# Pairing a minibinder with the strand of a putative bacterial enzyme

The target, a putative enzyme from the Terrabacteria group (possibly just one domain): MAREKFGKLDALVNNAGIMPISPLDDLRVEEWEAMIDINIKGVLYGIAAALPIFRGQGSGHFINIASTAAYRILPNMSVYAATKLAVRAISEGLRQDAGDKLRVTIISPGSTRTDVLEAIKDQEMKAKLEAYQNIGLSQYSIASAIAFAIEQPNEVDVSEVAEFCCGNFVLSIAVKHYL

The starting 69-residue minibinder: MKVTEEKVDGKTIKTATLKDENGDVVIRVTIEFNPDGEIIQEIYLLSKKGLTREEILDSILEMQSVLQQ

The predicted pose of the binder on its target:
Amino acid sequence: MAREKFGKLDALVNNAGIMPISPLDDLRVEEWEAMIDINIKGVLYGIAAALPIFRGQGSGHFINIASTAAYRILPNMSVYAATKLAVRAISEGLRQDAGDKLRVTIISPGSTRTDVLEAIKDQEMKAKLEAYQNIGLSQYSIASAIAFAIEQPNEVDVSEVAEFCCGNFVLSIAVKHYL
Amino acid sequence: MKVTEEKVDGKTIKTATLKDENGDVVIRVTIEFNPDGEIIQEIYLLSKKGLTREEILDSILEMQSVLQQ
Repeated sequence: MAREKFGKLDALVNNAGIMPISPLDDLRVEEWEAMIDINIKGVLYGIAAALPIFRGQGSGHFINIASTAAYRILPNMSVYAATKLAVRAISEGLRQDAGDKLRVTIISPGSTRTDVLEAIKDQEMKAKLEAYQNIGLSQYSIASAIAFAIEQPNEVDVSEVAEFCCGNFVLSIAVKHYL
Repeated sequence: MKVTEEKVDGKTIKTATLKDENGDVVIRVTIEFNPDGEIIQEIYLLSKKGLTREEILDSILEMQSVLQQ
């Protein structure tokens, strides 16, 4: 069976995450479990897949996407924030274990437009927010941070990048209503 | 660029692969969707191969766009 050749694998970007927002009093345990299974375990699975390859090569770069929620916990986002704090902790531990041959970067973006809209279950509110153009970061900002981290010389490890949406007005509305 | 789609237990996995002149994979983006169409995970695998920052950026954006229709 022929296997597709990747050549030298230089970087793995792991962007695992869902963000179902609710007050804890709603007791949406299945959503809590899903966030843990996807947001935390998804990063661990990416590490498990790539680390042996990087070790065999003697080089590699992990880029793990966390969230600004790991720095500032907003109402009704505590479980999501906890999972992104876990990603930061895992990434820091990975960096300490990695030695001088592997790089580990944490990118912590604020919410993208898609994330904000997907977090809103109320269709009337969702339609209202879709009319606003500045409701979150663009994918360009996140892709730009990834490219910046990768392009640095191999002896330079960009450790963390945090990106907030300028102004942050529309996210504030979504958080107060549904998070 | 080559795009594939697989469906496993109600989840959809879409993969875009960019190759160089020699047929070697340069960038691979995989996006997993839940049954409701929400993105669960994105994985990017990259081989630098002398790519500039702008080339990496443009490739990621184009491949994400293609996979999300």

The site includes a target strand running from D10 to A16, the loop before it (E4 to L9), and a helix spanning Q139 to E151. The binder's fourth strand lies alongside the target strand, and its helix rests against the target helix.

Nothing here is measured: every structure and outcome is a computed prediction. Substitutions are always in the binder, and each mutant is built from, and compared with, the best design so far.

## Mutant 1

Q: The claim is that R28->G + E38->D makes a better binder. Agree or disagree?

A: Disagree; predicted binding is far worse. R28, on the third strand, forms a salt bridge with target E4, whereas glycine only grazes target F6. Loop position 38 has no steady contact either way. Losing the bridge and putting flexible glycine in a strand are plausible causes, though the substitutions are not separated.

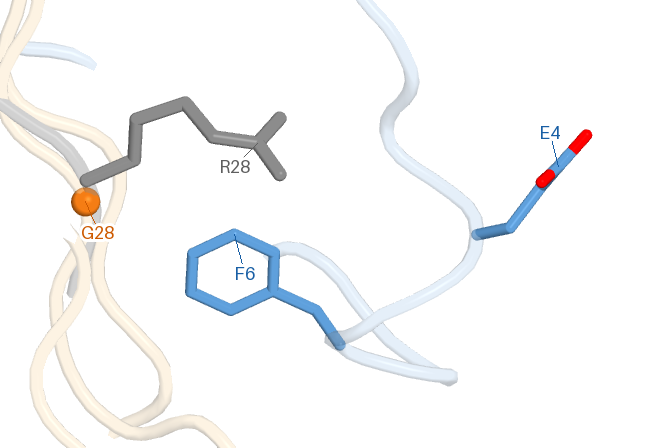
R28->G near target E4 and F6, with the old side chain gray, the new one orange and target residues blue. Each close-up shows one of several predicted models, with close polar atoms joined by dashes; the text follows the consensus of the predictions, so the two can differ.

## Mutant 2

Q: Is this binder improved by I39->N + R53->T?

A: It appears not; predicted binding worsens, and the binder sits differently. Loop residue 39 goes from brushing target G17 and I18 to hydrogen bonding with target K8, D10 and A11. Helix residue 53 leaves target S144, A147, F148 and E151 for target Y45. With the whole binder moved, neither substitution can be singled out.

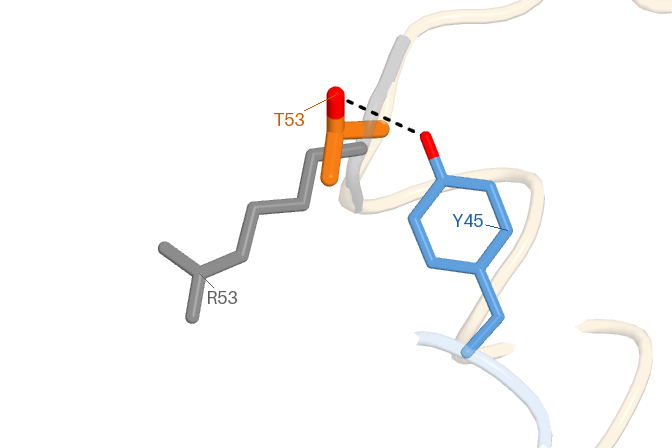
R53->T and target Y45, with the old binder laid onto the new pose.

## Mutant 3

Q: Would you expect D24->Y + L57->I to loosen the binder's hold?

A: No, the predicted hold tightens, and both substitutions are carried forward. D24 only skims target K5, while tyrosine's broad ring lies against K5, F6 and G7. On the binder helix, I57 keeps leucine's contacts with target Y140, A143 and S144 and adds A147. Either gain could matter.

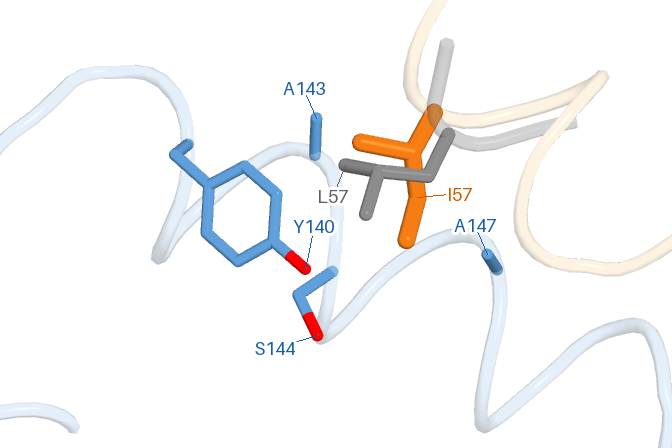
L57->I beside target Y140, A143, S144 and A147.

## Mutant 4

Q: Agree or disagree that L46->G + R53->I gives a better binder?

A: Disagree; it is predicted to bind far worse and cannot be placed reliably. L46 pairs its backbone with target D10 and A11 and packs against A11 and I150. Glycine may strip that packing and slacken the strand. Isoleucine also cannot reproduce R53's salt bridge with target E151.

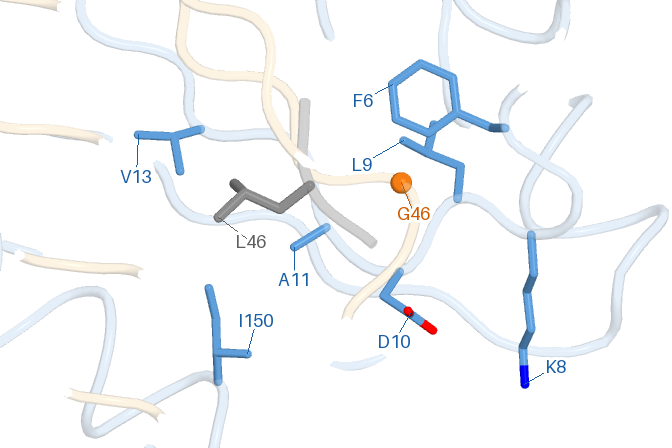
L46->G near target D10, A11 and I150, with the mutant laid onto the earlier pose.

## Mutant 5

Q: Does L45->D + R53->S improve the binder?

A: Apparently not; predicted binding weakens. Strand residue L45 nestles among target F6, L9 and L12. Aspartate loses L12 and puts a charge into this oily patch, which is probably costly. S53 also gives up arginine's bonds to target S144 and E151.

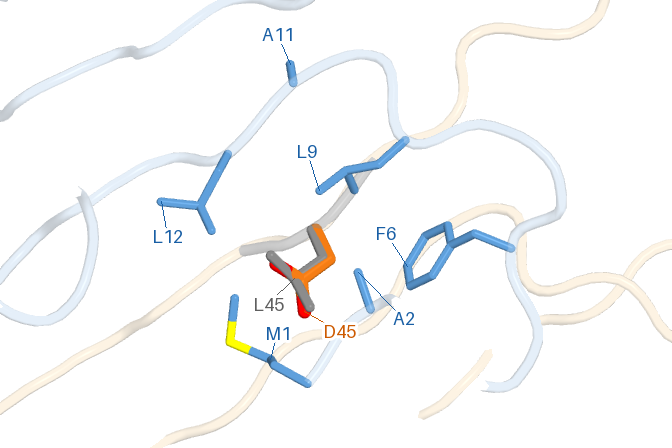
L45->D among target F6, L9 and L12.

## Mutant 6

Q: Would you expect Y44->M to loosen the grip?

A: No, the modelled grip tightens, so M44 is kept. Both residues pair their backbone with target V13 and pack against V13 and I146. Flexible methionine may fit this nonpolar spot more comfortably, but the unchanged partners do not explain the gain. Elsewhere, binder R28 re-forms its salt bridge with target E4.

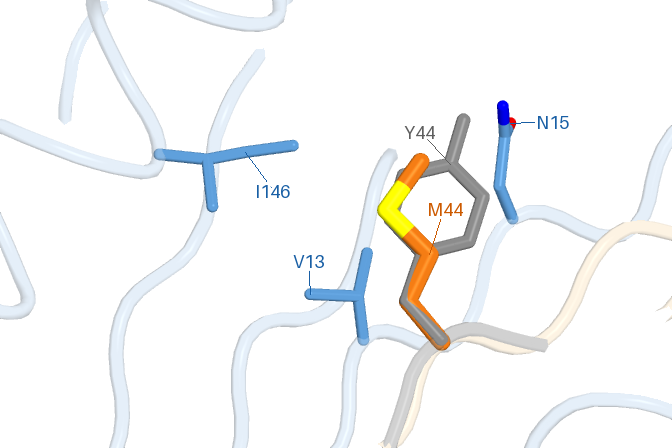
Y44->M beside target V13, N15 and I146.

## Mutant 7

Q: The claim is that E42->T + R53->A binds better. Agree or disagree?

A: Agree, predicted binding improves, and both are carried forward. T42 drops a hydrogen bond to target N15 but keeps the backbone pairing with it. A53 surrenders the bonds to target S144 and E151, while binder Q41 gains one to target N14.

Threonine suits strands and alanine suits helices, which may offset the losses. R53 is evidently dispensable here, casting suspicion on its partner substitutions in earlier mutants.

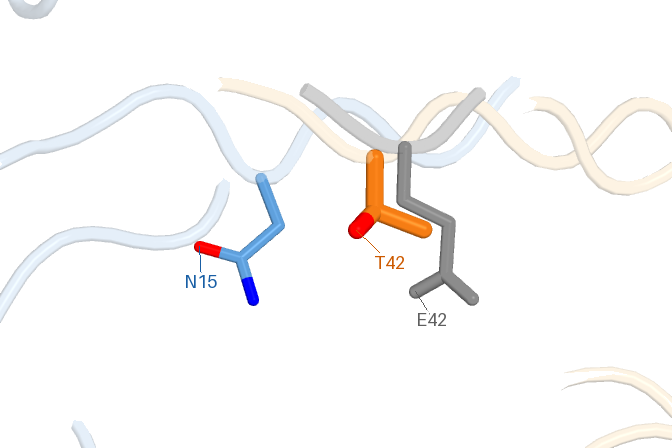
E42->T next to target N15.

## Mutant 8

Q: Is the binder improved by I43->P + M44->Y?

A: It appears not; predicted binding is far worse, with no dependable placement. I43 packs against target N14, and M44 pairs with target V13. Earlier designs accommodate tyrosine at 44, so proline is the likelier cause: it lacks a backbone NH and tends to distort strands.

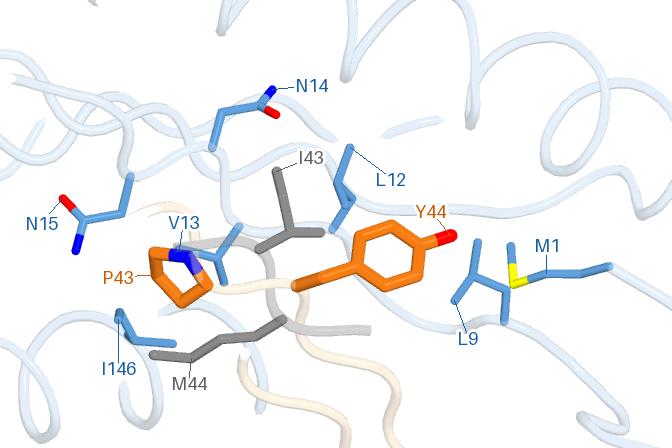
I43->P + M44->Y near target L12, V13, N14 and I146.

## Mutant 9

Q: Would you expect E38->K + Q68->E to loosen the hold?

A: Yes, the predicted hold loosens. Position 38 trades faint contact with target I18 and M19 for faint contact with E118. Near the binder helix's end, E68 loses glutamine's hydrogen bonds to target N134. Binder I60 and S65 also lose target I146 and I135, suggesting a less well seated helix.

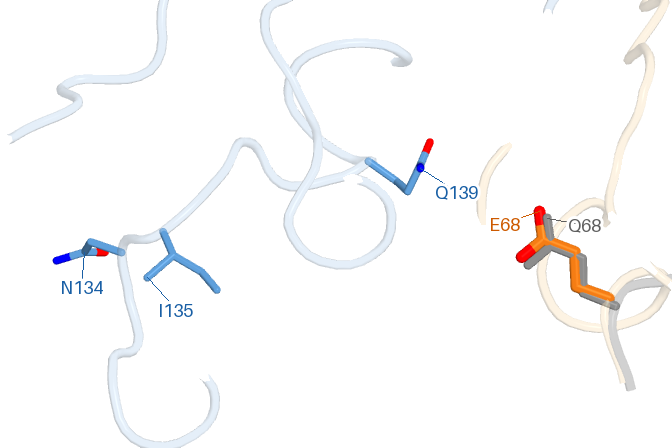
Q68->E near target N134, I135 and Q139.

## Mutant 10

Q: Agree or disagree that Y24->T + E38->R makes a better binder?

A: Disagree; predicted binding is far worse, and the pose changes. T24 loses tyrosine's packing against target K5. Residue 38, formerly near target I18 and M19, now meets D10 and I150. Both positively charged substitutions at 38 accompany setbacks, but neither is tested alone.

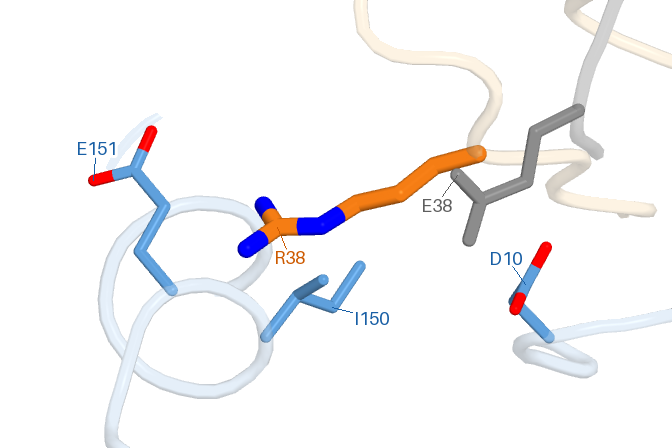
E38->R near target D10 and I150, with the old binder laid onto the new pose.

## Mutant 11

Q: Does I39->F + L45->F improve the binder?

A: It seems not; predicted binding falls sharply. Position 39 stays on the fringe, near target G17 and I18. F45 keeps target L9 and L12 but swaps F6 for M1, and binder K19 and Q41 lose their bonds to target E4 and N14. The ring may be too bulky for leucine's place, though F39 could contribute.

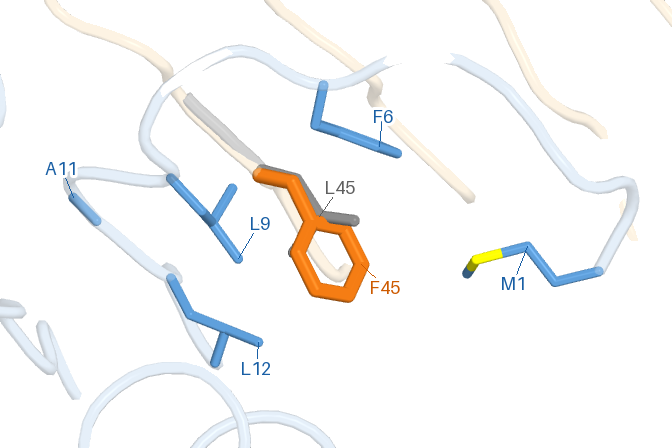
L45->F among target M1, F6, L9 and L12.

## Mutant 12

Q: Would you expect L46->V to loosen the grip?

A: No, the predicted grip is about the same, and L46 stays. Valine preserves the backbone pairing with target D10 and A11, while its packing shifts from A11 to I150. A smaller branched side chain seems sufficient.

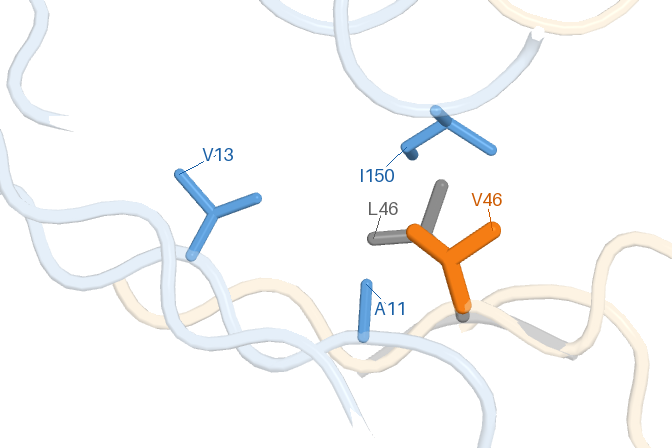
L46->V beside target A11, V13 and I150.

## Mutant 13

Q: The claim is that K48->A + Q64->R binds better. Agree or disagree?

A: Disagree; predicted binding is worse. Loop residue K48 packs against target D10 and I150 and hydrogen bonds to I150's backbone. Alanine retains only the backbone bond to D10, a loss that may outweigh removing a positive charge near target R103. Position 64 stays peripheral, but its helix loses contacts with target N134, I135 and I146.

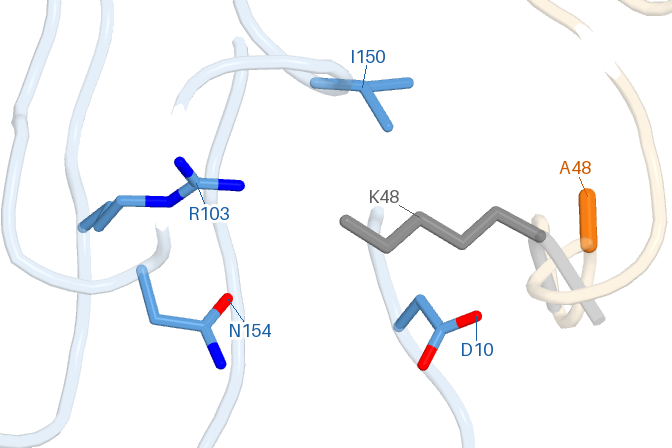
K48->A near target D10, R103 and I150.

## Mutant 14

Q: Is the binder improved by I57->L?

A: It appears not; predicted binding hardly changes, so I57 stays. Leucine keeps target A143 and S144, trading A147 for K128 and Y140. This near tie suggests that Y24 supplies most of mutant 3's gain, although the surrounding sequence now differs.

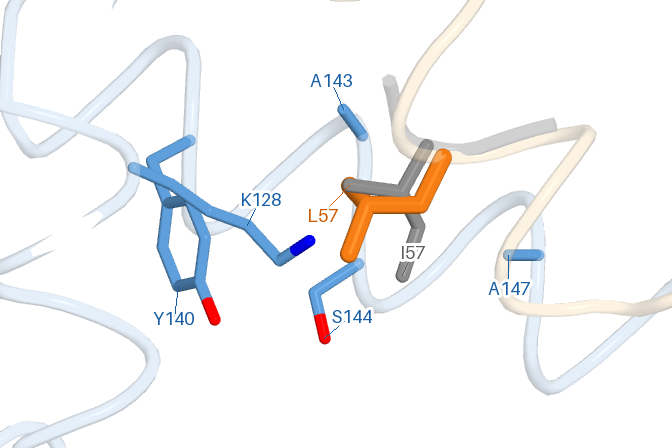
I57->L among target K128, Y140, A143, S144 and A147.

## Mutant 15

Q: Would you expect I43->V to loosen the hold?

A: No, the modelled hold is essentially unchanged, and I43 stays. Valine packs against target L12 instead of N14 and, like isoleucine, favors strands. Binder K19 and R28 lose their salt bridges with target E4 at little apparent cost, so mutant 1's decline may involve more than a lost bridge.

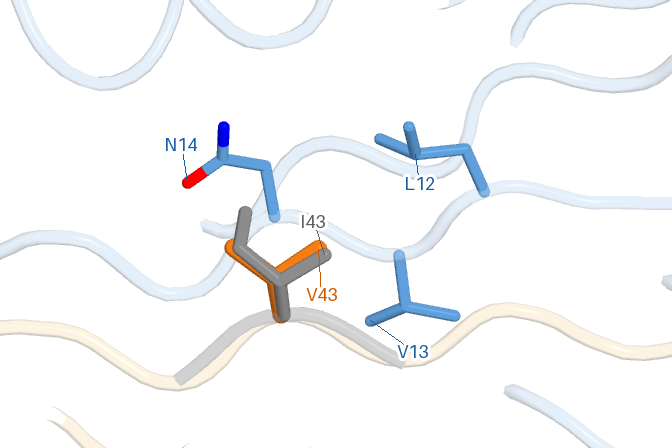
I43->V beside target L12, V13 and N14.

## Mutant 16

Q: Agree or disagree that V25->Y + D58->I gives a better binder?

A: Disagree; predicted binding is about equal, and neither is kept. In the loop, Y25 retains the backbone bond to target K5 and packing against K5 and F6, but loses E4. On the helix, I58 gives up a salt bridge with target K128 and finds no steady partner. Both seem tolerated, unless their effects cancel.

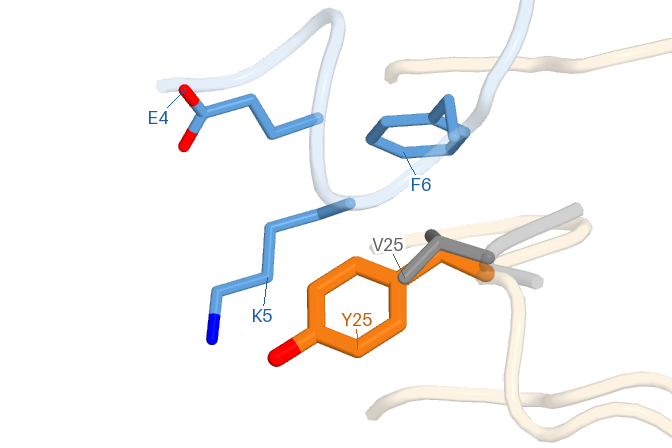
V25->Y beside target E4, K5 and F6.

## What this target wants

The best design overall is mutant 7, carrying D24->Y + E42->T + Y44->M + R53->A + L57->I. It is predicted to bind far better than the start, with a confidently modelled interface.

Its sequence: MKVTEEKVDGKTIKTATLKDENGYVVIRVTIEFNPDGEIIQTIMLLSKKGLTAEEIIDSILEMQSVLQQ

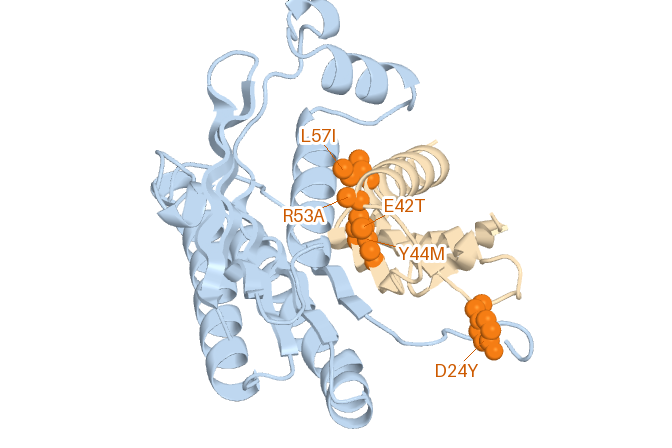
The final complex, with the target pale blue, the binder pale orange and side chains that differ from the start as orange spheres.

The predictions favor an unbroken binder strand from 40 to 46, with backbone bonds to target G17, N15, V13, A11 and D10. Its side chains are mostly nonpolar: isoleucine or valine at 43, methionine over tyrosine at 44, leucine at 45, and leucine or valine at 46. Q41 adds polar contacts, beside the strand-friendly T42.

Around this core, they favor tyrosine at 24 against target K5, lysine at 48 reaching D10 and I150, and leucine or isoleucine at 57 on the target helix. Binder I60, L61, S65 and Q68 extend that contact, while alanine suffices at 53. Individual salt bridges seem less important.

The substitutions to avoid, judging from paired changes, are glycine or proline in the strands, a charge or a large ring at 45, a shortened side chain at 48, and possibly positive charge at 38 or glutamate at 68.